The surface that the binder covers on its target, an Imm50 family immunity protein from Photobacterium damselae, consists of two stretches of β-strand and their adjoining loops. The binder, a 65-residue minibinder, pairs a strand of its own with each stretch. All structures and binding outcomes described here come from computation, not from experiment.

Target sequence: MNWTKYLLDSNKIKAIFGDKIPSIEAIDLHEVLLNRDGPKVTFRFDLSDYPDNPPKKWQAAGFNCVQVQLVALSVHDLQINGFSIKYKCGMSISSDEKQILSVKIDKNDLKIYLKAEHLFIDSISAYVNSN

Starting binder sequence: MKIIKVSKDVTDIAVFFKPKKLDENTYKLSIPVIYKDKNGREKYESYTFTLPKDGKVDFQIELVD

Modelled complex:
């Protein structure tokens, strides 16, 4: 439930959402980027939740959607299989006894799995999603 | 099934889950790859799939040493 406990630092997400941790059970995944130097994987996705007390800049701009870039570092066992258009998906994060993290997306024809030593939020932004 | 191996020559690979709409029933999915050739120059290539709106692509990306 509290997936942010697996992050190196949860301050960025807590600053926006406070104690009401946003869900990652129904994210809108935009992009997965692998940089070989690391190896590093970046997930860029929209949250299904919007903060109750958004930053003043977000209120003034009329933003309604929060986008996260979540980075996995020291990635191994990466596998990405399949694709289907326009599905929301759940992300699950776990750790083993050695504190190796697993990140998994498994929805319909899309399967993403990796193991990594660290996770952190690189950025949180907002925008207007006209959907 | 298309298997895309990310070898040491590959610096970046991206999968965009919002494919470009070509027409009412057709979408283009691209998996761009940036790699260094034998002279150290960056090169861009893309694995490209054209599919109907209800279609799916069966691919696998593997990280290799």
């Amino acid at each position: 439930m509290n997936w942010t406990k697996y992050l190196l630092d949860s301050n960025k997400i807590k600053a926006i959402f406070g104690d009401k941790i946003p869900s990652i059970e129904a994210i809108d995944l935009h992009e997965v980027l692998l940089n070989r130097d690391g190896p590093k994987v970046t997930f860029r996705f929209d949250l299904s939740d919007y903060p109750d007390n958004p930053p003043k800049k977000w209120q003034a701009a009329g933003f309604n959607c929060v986008q996260v870039q979540l980075v996995a570092l020291s990635v191994h066992d990466l596998q990405i299989n399949g694709f289907s258009i326009k599905y929301k998906c759940g992300m699950s994060i776990s750790s083993d006894e050695k504190q190796i993290l697993s990140v998994k997306i498994d929805k319909n024809d899309l399967k993403i799995y990796l193991k990594a030593e660290h996770l952190f939020i690189d950025s949180i932004s907002a925008y207007v999603n006209s959907n | 099934m298309k298997i895309i191996k990310v070898s040491k020559d590959v610096t970046d690979i991206a999968v965009f889950f919002k494919p470009k709409k070509l027409d009412e029933n057709t979408y283009k999915l691209s998996i761009p790859v940036i790699y260094k050739d034998k002279n150290g120059r960056e090169k861009y290539e893309s694995y490209t799939f054209t599919l109907p709106k209800d279609g799916k692509v069966d691919f696998q990306i593997e990280l290799v040493d």

Binder strand 2 runs along target residues 32 to 36, and binder strand 6 lies beside target residues 78 to 82. Each step mutates the binder and compares the variant with the parent, the best design so far.

In the Lys18Asn + Phe59Trp variant, predicted recognition of the target is far poorer, and no reliable complex emerges. The parent's loop residue Lys18 forms a salt bridge with target Asp28, while Phe59, in strand 6, packs against target Ile80, Gly82 and Phe83. Asparagine gives up the charge and tryptophan adds bulk, so either could be responsible.

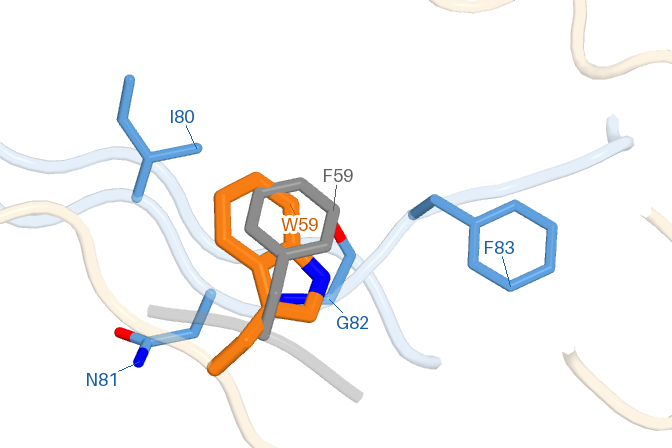
Phe59Trp beside target Ile80, Gly82 and Phe83, with the old side chain gray, the new one orange and target residues blue. Throughout, dashed lines are the polar contacts of just the one model drawn; the text counts only contacts that most of the models share.

Consider Phe17Trp + Val64Ile, which is predicted to hurt binding severely and leaves the pose uncertain. Phe17, just beyond strand 2, nestles among target residues 29 to 32, Phe83 and Leu110, where a larger ring may not fit. Val64 hydrogen-bonds to target Arg36 through its backbone, which isoleucine could also do.

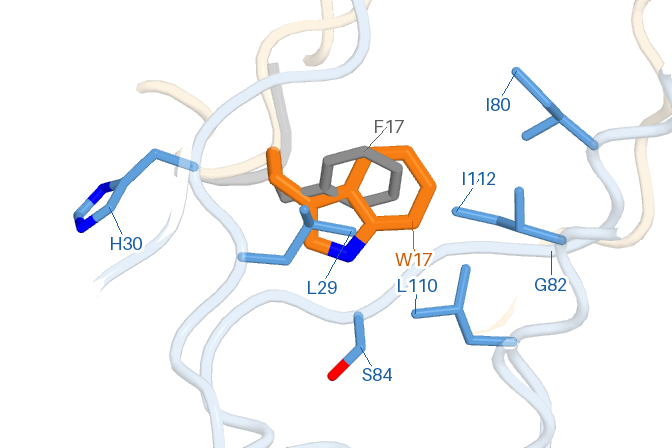
Phe17Trp among target Leu29, His30, Ile80 and Leu110.

Set against the parent, Tyr27Asp + Lys53Met + Val64Tyr is expected to bind much more weakly, with no dependable pose. Tyr27, in strand 4, normally rests on target Ile85, and aspartate is a poor partner for that hydrocarbon side chain. Lys53 only grazes the same residue, and the bulk added at position 64 may also contribute.

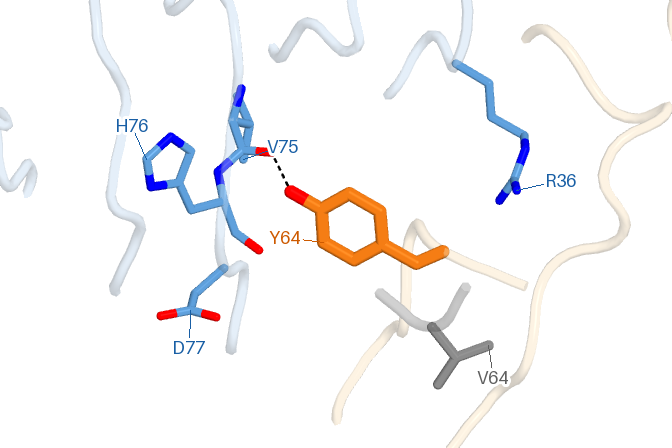
Val64Tyr near target Arg36, Val75, His76 and Asp77.

For Phe17Tyr + Lys18Arg + Leu29His, the computed verdict is strongly unfavorable, and the binder cannot be placed with confidence. Arginine retains the charge that pairs with target Asp28. The other mutations bring polar groups to two binder positions that pack on target Phe83, which seems the likelier cost.

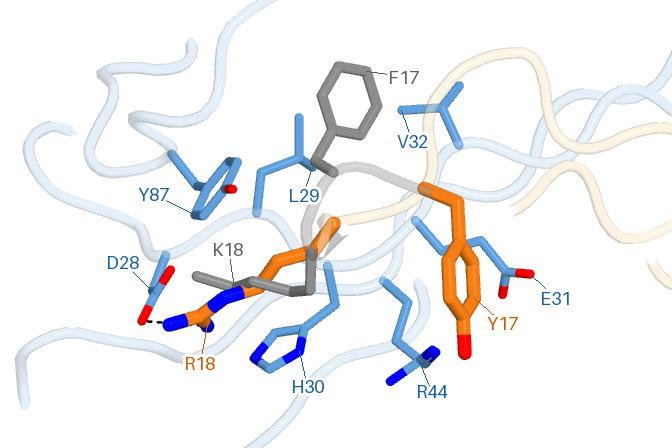
Phe17Tyr and Lys18Arg near target Asp28, Leu29, His30 and Val32.

Predicted affinity after Asp12Glu + Tyr35Phe + Leu51Lys is greatly reduced, and the pose is unresolved. In the parent, Asp12 hydrogen-bonds to target Asn35, Tyr35 makes no lasting contact, and Leu51, in strand 5, packs on target Ile85. Placing a charge against that isoleucine is a plausible fault.

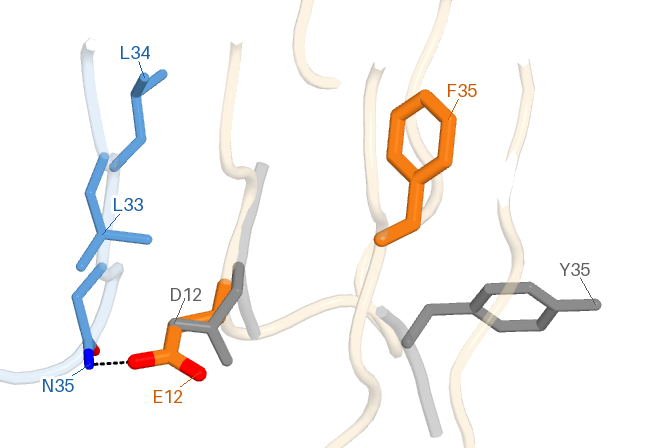
Asp12Glu and Tyr35Phe with target Leu33, Leu34 and Asn35.

The combination Tyr27Asp + Phe59Met + Val64Ile is computed to be highly unfavorable, yielding no trustworthy complex. Besides repeating two earlier mutations, it exchanges the flat ring lying over target Gly82 for a flexible chain. Glycine leaves the backbone exposed, a surface that an aromatic ring may cover better.

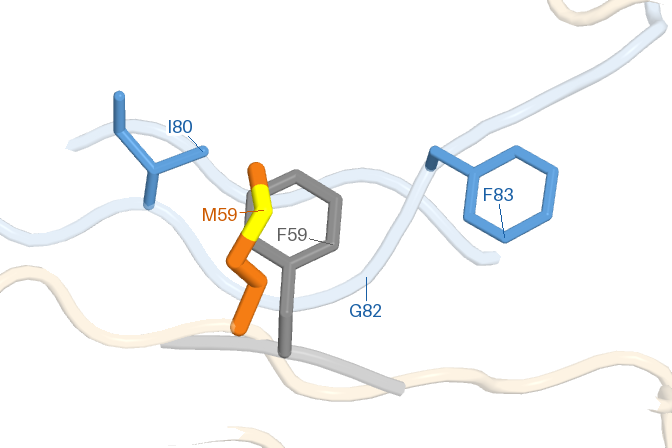
Phe59Met beside target Ile80, Gly82 and Phe83.

With Lys8Leu + Val10Ile + Phe59Leu, modelled recognition is much poorer and no pose is well supported. Loop residues Lys8 and Val10 merely brush target Arg36, so suspicion falls on the loss of Phe59. Larger and smaller replacements have both accompanied losses, although always alongside other mutations.

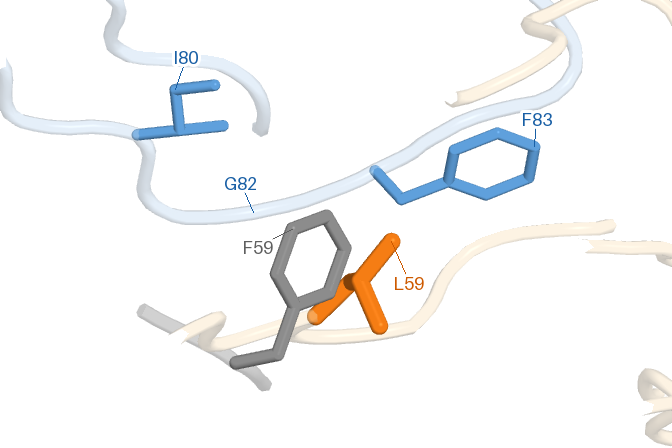
Phe59Leu against target Ile80, Gly82 and Phe83.

Turning to Lys18Tyr + Leu51Lys + Leu63Gln, the prediction is serious harm to binding, without a credible pose. Tyrosine cannot keep the salt bridge to target Asp28, and lysine again replaces a hydrophobic contact. Leu63, in strand 6, packs on target Arg36, Pro39 and Leu78, a largely nonpolar setting that probably suits an amide poorly.

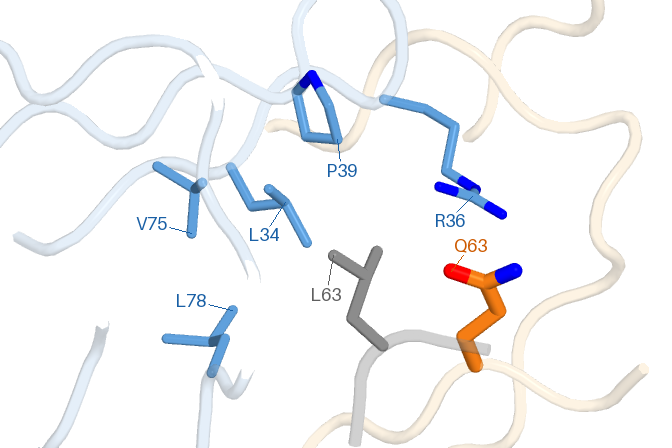
Leu63Gln, laid onto the parent's pose, near target Leu34, Arg36, Pro39, Val75 and Leu78.

Relative to the parent, Lys8Arg + Phe17Trp is predicted to bind far more weakly, and its placement is unreliable. The mutation at position 8 is conservative and peripheral. Tryptophan has now appeared in two such variants, strengthening the inference that it crowds the site around target Val32 and Phe83.

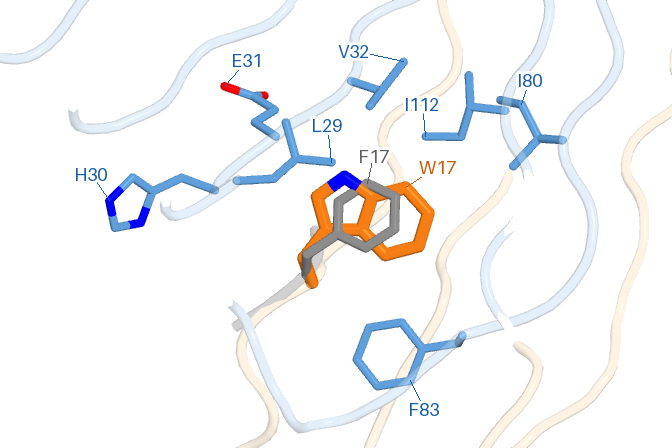
Phe17Trp among target Leu29, His30, Val32 and Phe83.

The computed assessment of Asp12Tyr + Gln60Thr + Asp65Trp is unfavorable. Tyr12 packs on target Leu33 but gives up the hydrogen bond to Asn35. The shorter Thr60 still hydrogen-bonds to target Asn81 while losing the packing on it and on Gln79. Trp65 gains packing on target Arg36 and Pro39, and the Lys8 backbone bonds to that arginine, but these additions apparently do not compensate.

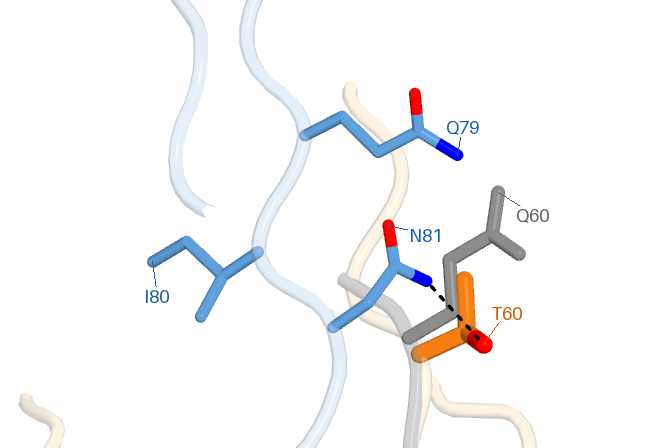
Gln60Thr beside target Gln79, Ile80 and Asn81.

After Asp12Phe + Phe17Leu + Leu63Lys, expected affinity falls steeply and no convincing complex forms. Phenylalanine has no side-chain group to bond with target Asn35, and leucine may underfill the site of Phe17. Lys63 would also bring a positive charge close to target Arg36.

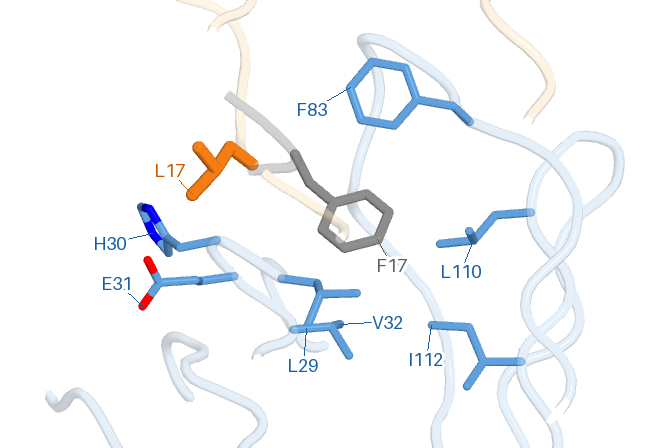
Phe17Leu among target Leu29, Val32, Phe83 and Leu110.

The pair Ala14Ser + Gln60Lys is favorable in the model, and this variant becomes the parent. In strand 2, where Ala14 packed on target Leu33, the serine hydroxyl allows a hydrogen bond to target Glu31. Lys60 packs on target Asn81 but lacks the glutamine's hydrogen bond. The new polar contact may explain the gain, though the two mutations are not separated.

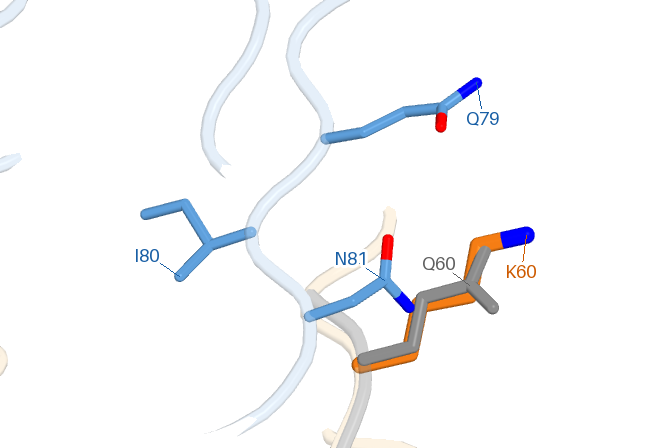
Gln60Lys beside target Gln79, Ile80 and Asn81.

In the Val6Ile + Val15Ile variant, recognition is predicted to be far poorer. Val6, in strand 1, packs on target Leu34 and bonds through its backbone to Arg36, whereas Ile6 scarcely reaches the arginine. Ile15 keeps its backbone pairing with target Val32 and adds contact with Ile80. Even one extra carbon at each position may disturb the seating of the strands.

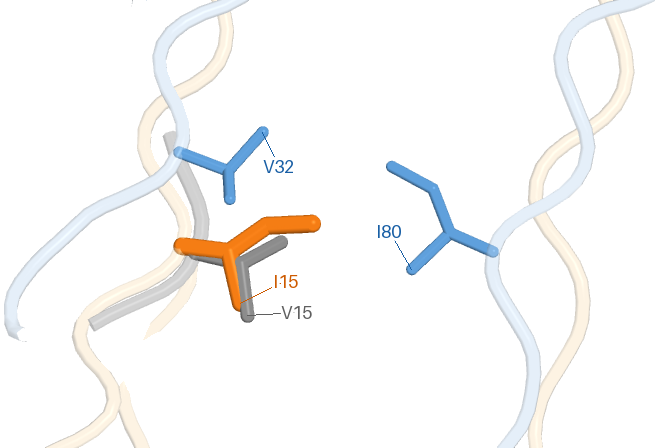
Val15Ile with target Val32 and Ile80.

As for Ser7Pro + Thr11Ser, the model indicates severe harm to binding and offers no firm pose. Ser7 lies in a loop at the edge of target Arg36, and Thr11 pairs with the backbone of that residue. Proline restricts the loop and serine favors strand structure less than threonine, so the cause may be conformational.

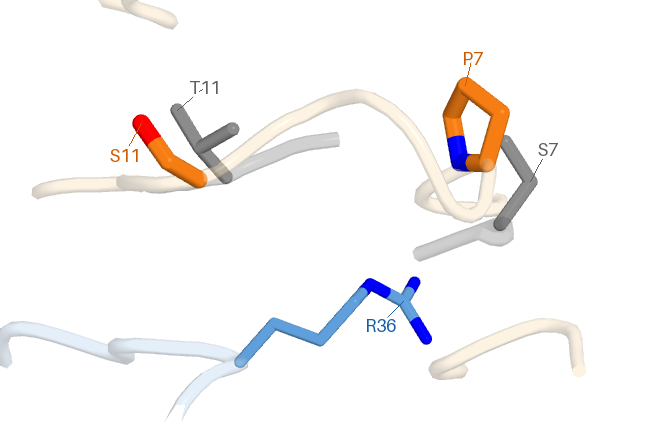
Thr11Ser and Ser7Pro near target Arg36.

Compared with the parent, Asp12Glu + Leu51Phe + Leu63Met is predicted to bind much more tightly, and all three mutations are carried forward. Glu12 keeps the hydrogen bond to target Asn35 and adds packing on it and on Leu33. Phe51 covers target Phe83 and Ile85, as leucine did. Whereas Leu63 in this parent packs only on target Leu78, Met63 reaches Leu34, Arg36, Pro39, Val75 and His76 and pairs with the Leu78 backbone.

The long, flexible methionine seems well suited to this site, but the credit cannot be divided. The result also suggests that Asp12Glu was not the main fault when it accompanied Leu51Lys.

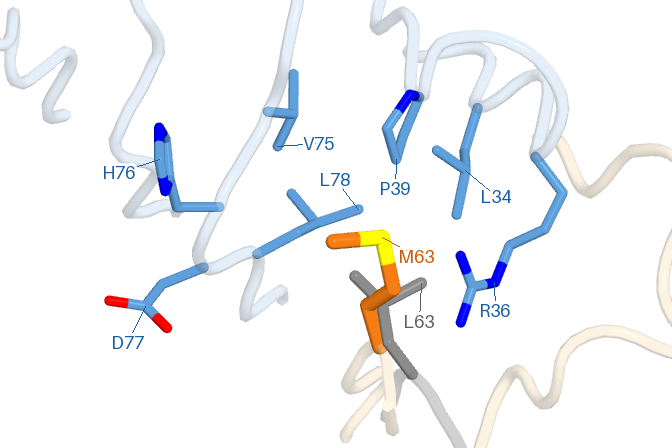
Leu63Met among target Leu34, Arg36, Pro39, Val75, His76 and Leu78.

For Thr11Met + Ile13Tyr, the predicted effect is strongly unfavorable. Both strand 2 positions keep their backbone bonds, and Tyr13 still packs on target Leu34. Elsewhere, however, binder Val6, Glu12 and Met63 lose contacts with target Arg36, Asn35 and His76, respectively. The larger side chains may displace their neighbors.

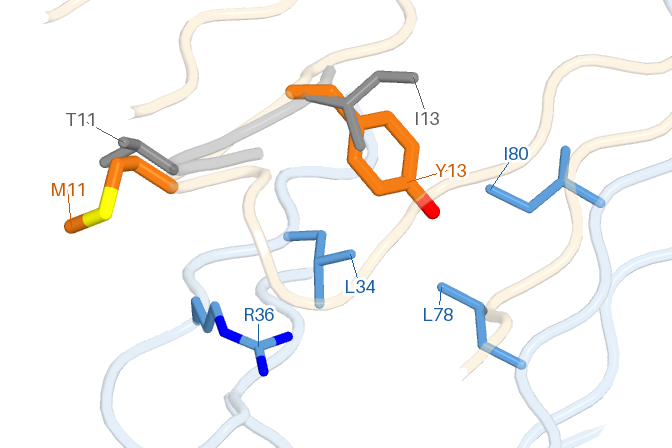
Ile13Tyr and Thr11Met near target Leu34, Arg36, Leu78 and Ile80.

Modelled affinity after Tyr27Gln + Glu62Asp is sharply reduced. Gln27 loses the packing on target Ile85, and Asp62 loses a marginal contact with target Leu78 and Gln79. Although binder Phe17 gains target Ile112, Val57 no longer pairs with target Phe83, and Val6 and Met63 lose some packing. Removing the tyrosine ring may loosen the fit beyond its own site.

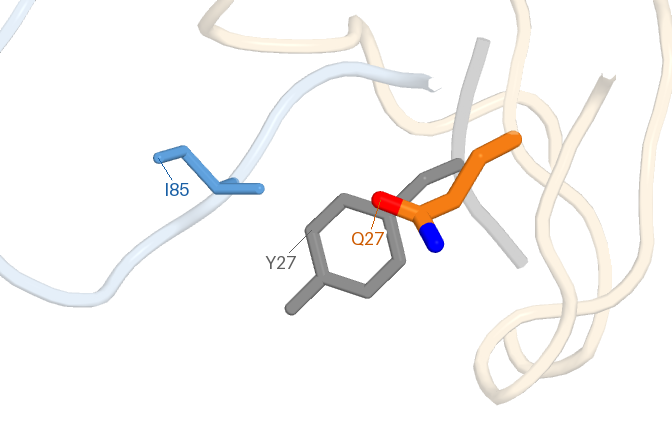
Tyr27Gln beside target Ile85.

The set Ser7Lys + Tyr27Lys + Phe51Leu is computed to be very unfavorable, with the pose left in doubt. Lys7 puts a positive charge near target Arg36, to which the Ser7 backbone bonds. Both aromatic rings on target Ile85 are also removed. Since leucine served at position 51 in earlier parents, the lysines are the stronger suspects.

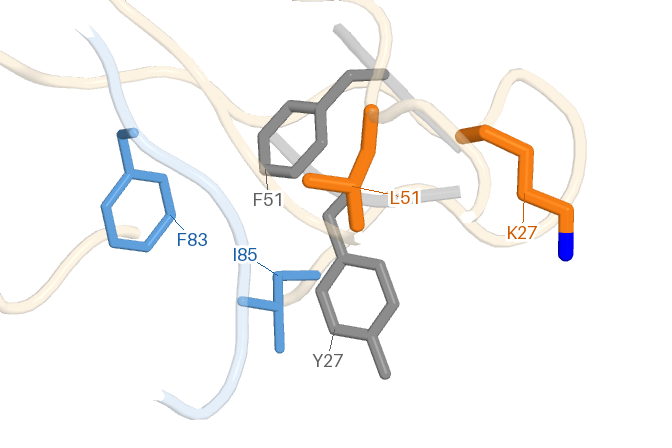
Phe51Leu and Tyr27Lys, laid onto the parent's pose, near target Phe83 and Ile85.

In the Ser7Asp + Val15Ser variant, expected recognition is much poorer and no secure pose is found. In the parent, both positions bond through the backbone, to target Arg36 and Val32 respectively, so the contacts do not directly explain the loss. Serine may weaken strand 2 where valine supports it.

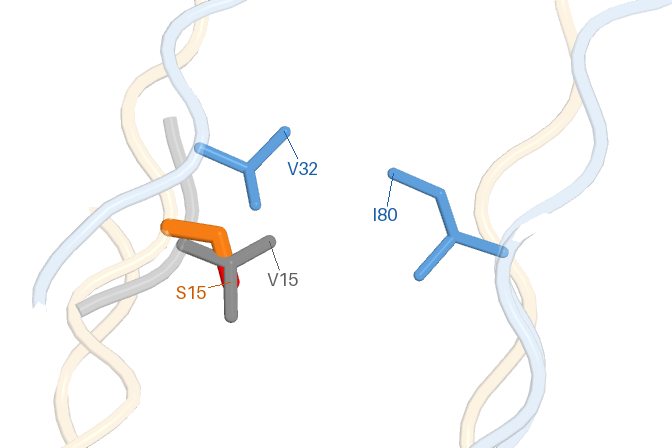
Val15Ser with target Val32 and Ile80.

The best design is therefore Asp12Glu + Ala14Ser + Leu51Phe + Gln60Lys + Leu63Met, which has a confidently modelled interface and is predicted to bind far better than the starting binder. Here Ser14 packs on target Leu33 without the earlier hydrogen bond to Glu31, so that bond does not appear essential.

Final binder sequence: MKIIKVSKDVTEISVFFKPKKLDENTYKLSIPVIYKDKNGREKYESYTFTFPKDGKVDFKIEMVD

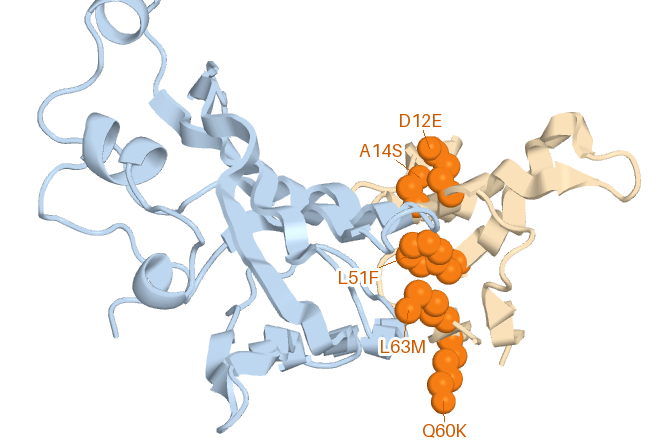
The final complex, with the target pale blue, the binder pale orange and side chains that differ from the start as orange spheres.

For this target, the predictions favor backbone pairing along both strands, through binder positions 11, 13, 15 and 17 on one side and 57, 59, 61 and 63 on the other. The β-branched Val6, Thr11, Ile13 and Val15 are best retained. Hydrophobic packing comes from Phe17 near target Val32 and Leu110, Phe59 over target Gly82, Tyr27 and Phe51 on target Ile85, and Met63 beside target Pro39 and Val75. Among polar contacts, the models favor Lys18 opposite target Asp28 and Glu12 at target Asn35, with Ser14 and Lys60 alongside.

The changes to avoid are resizing the rings at binder positions 17 and 59, placing charged or amide side chains at 27, 51 or 63, and crowding the inner face of strand 2. Because every step combines mutations, these preferences remain inferences from groups of changes.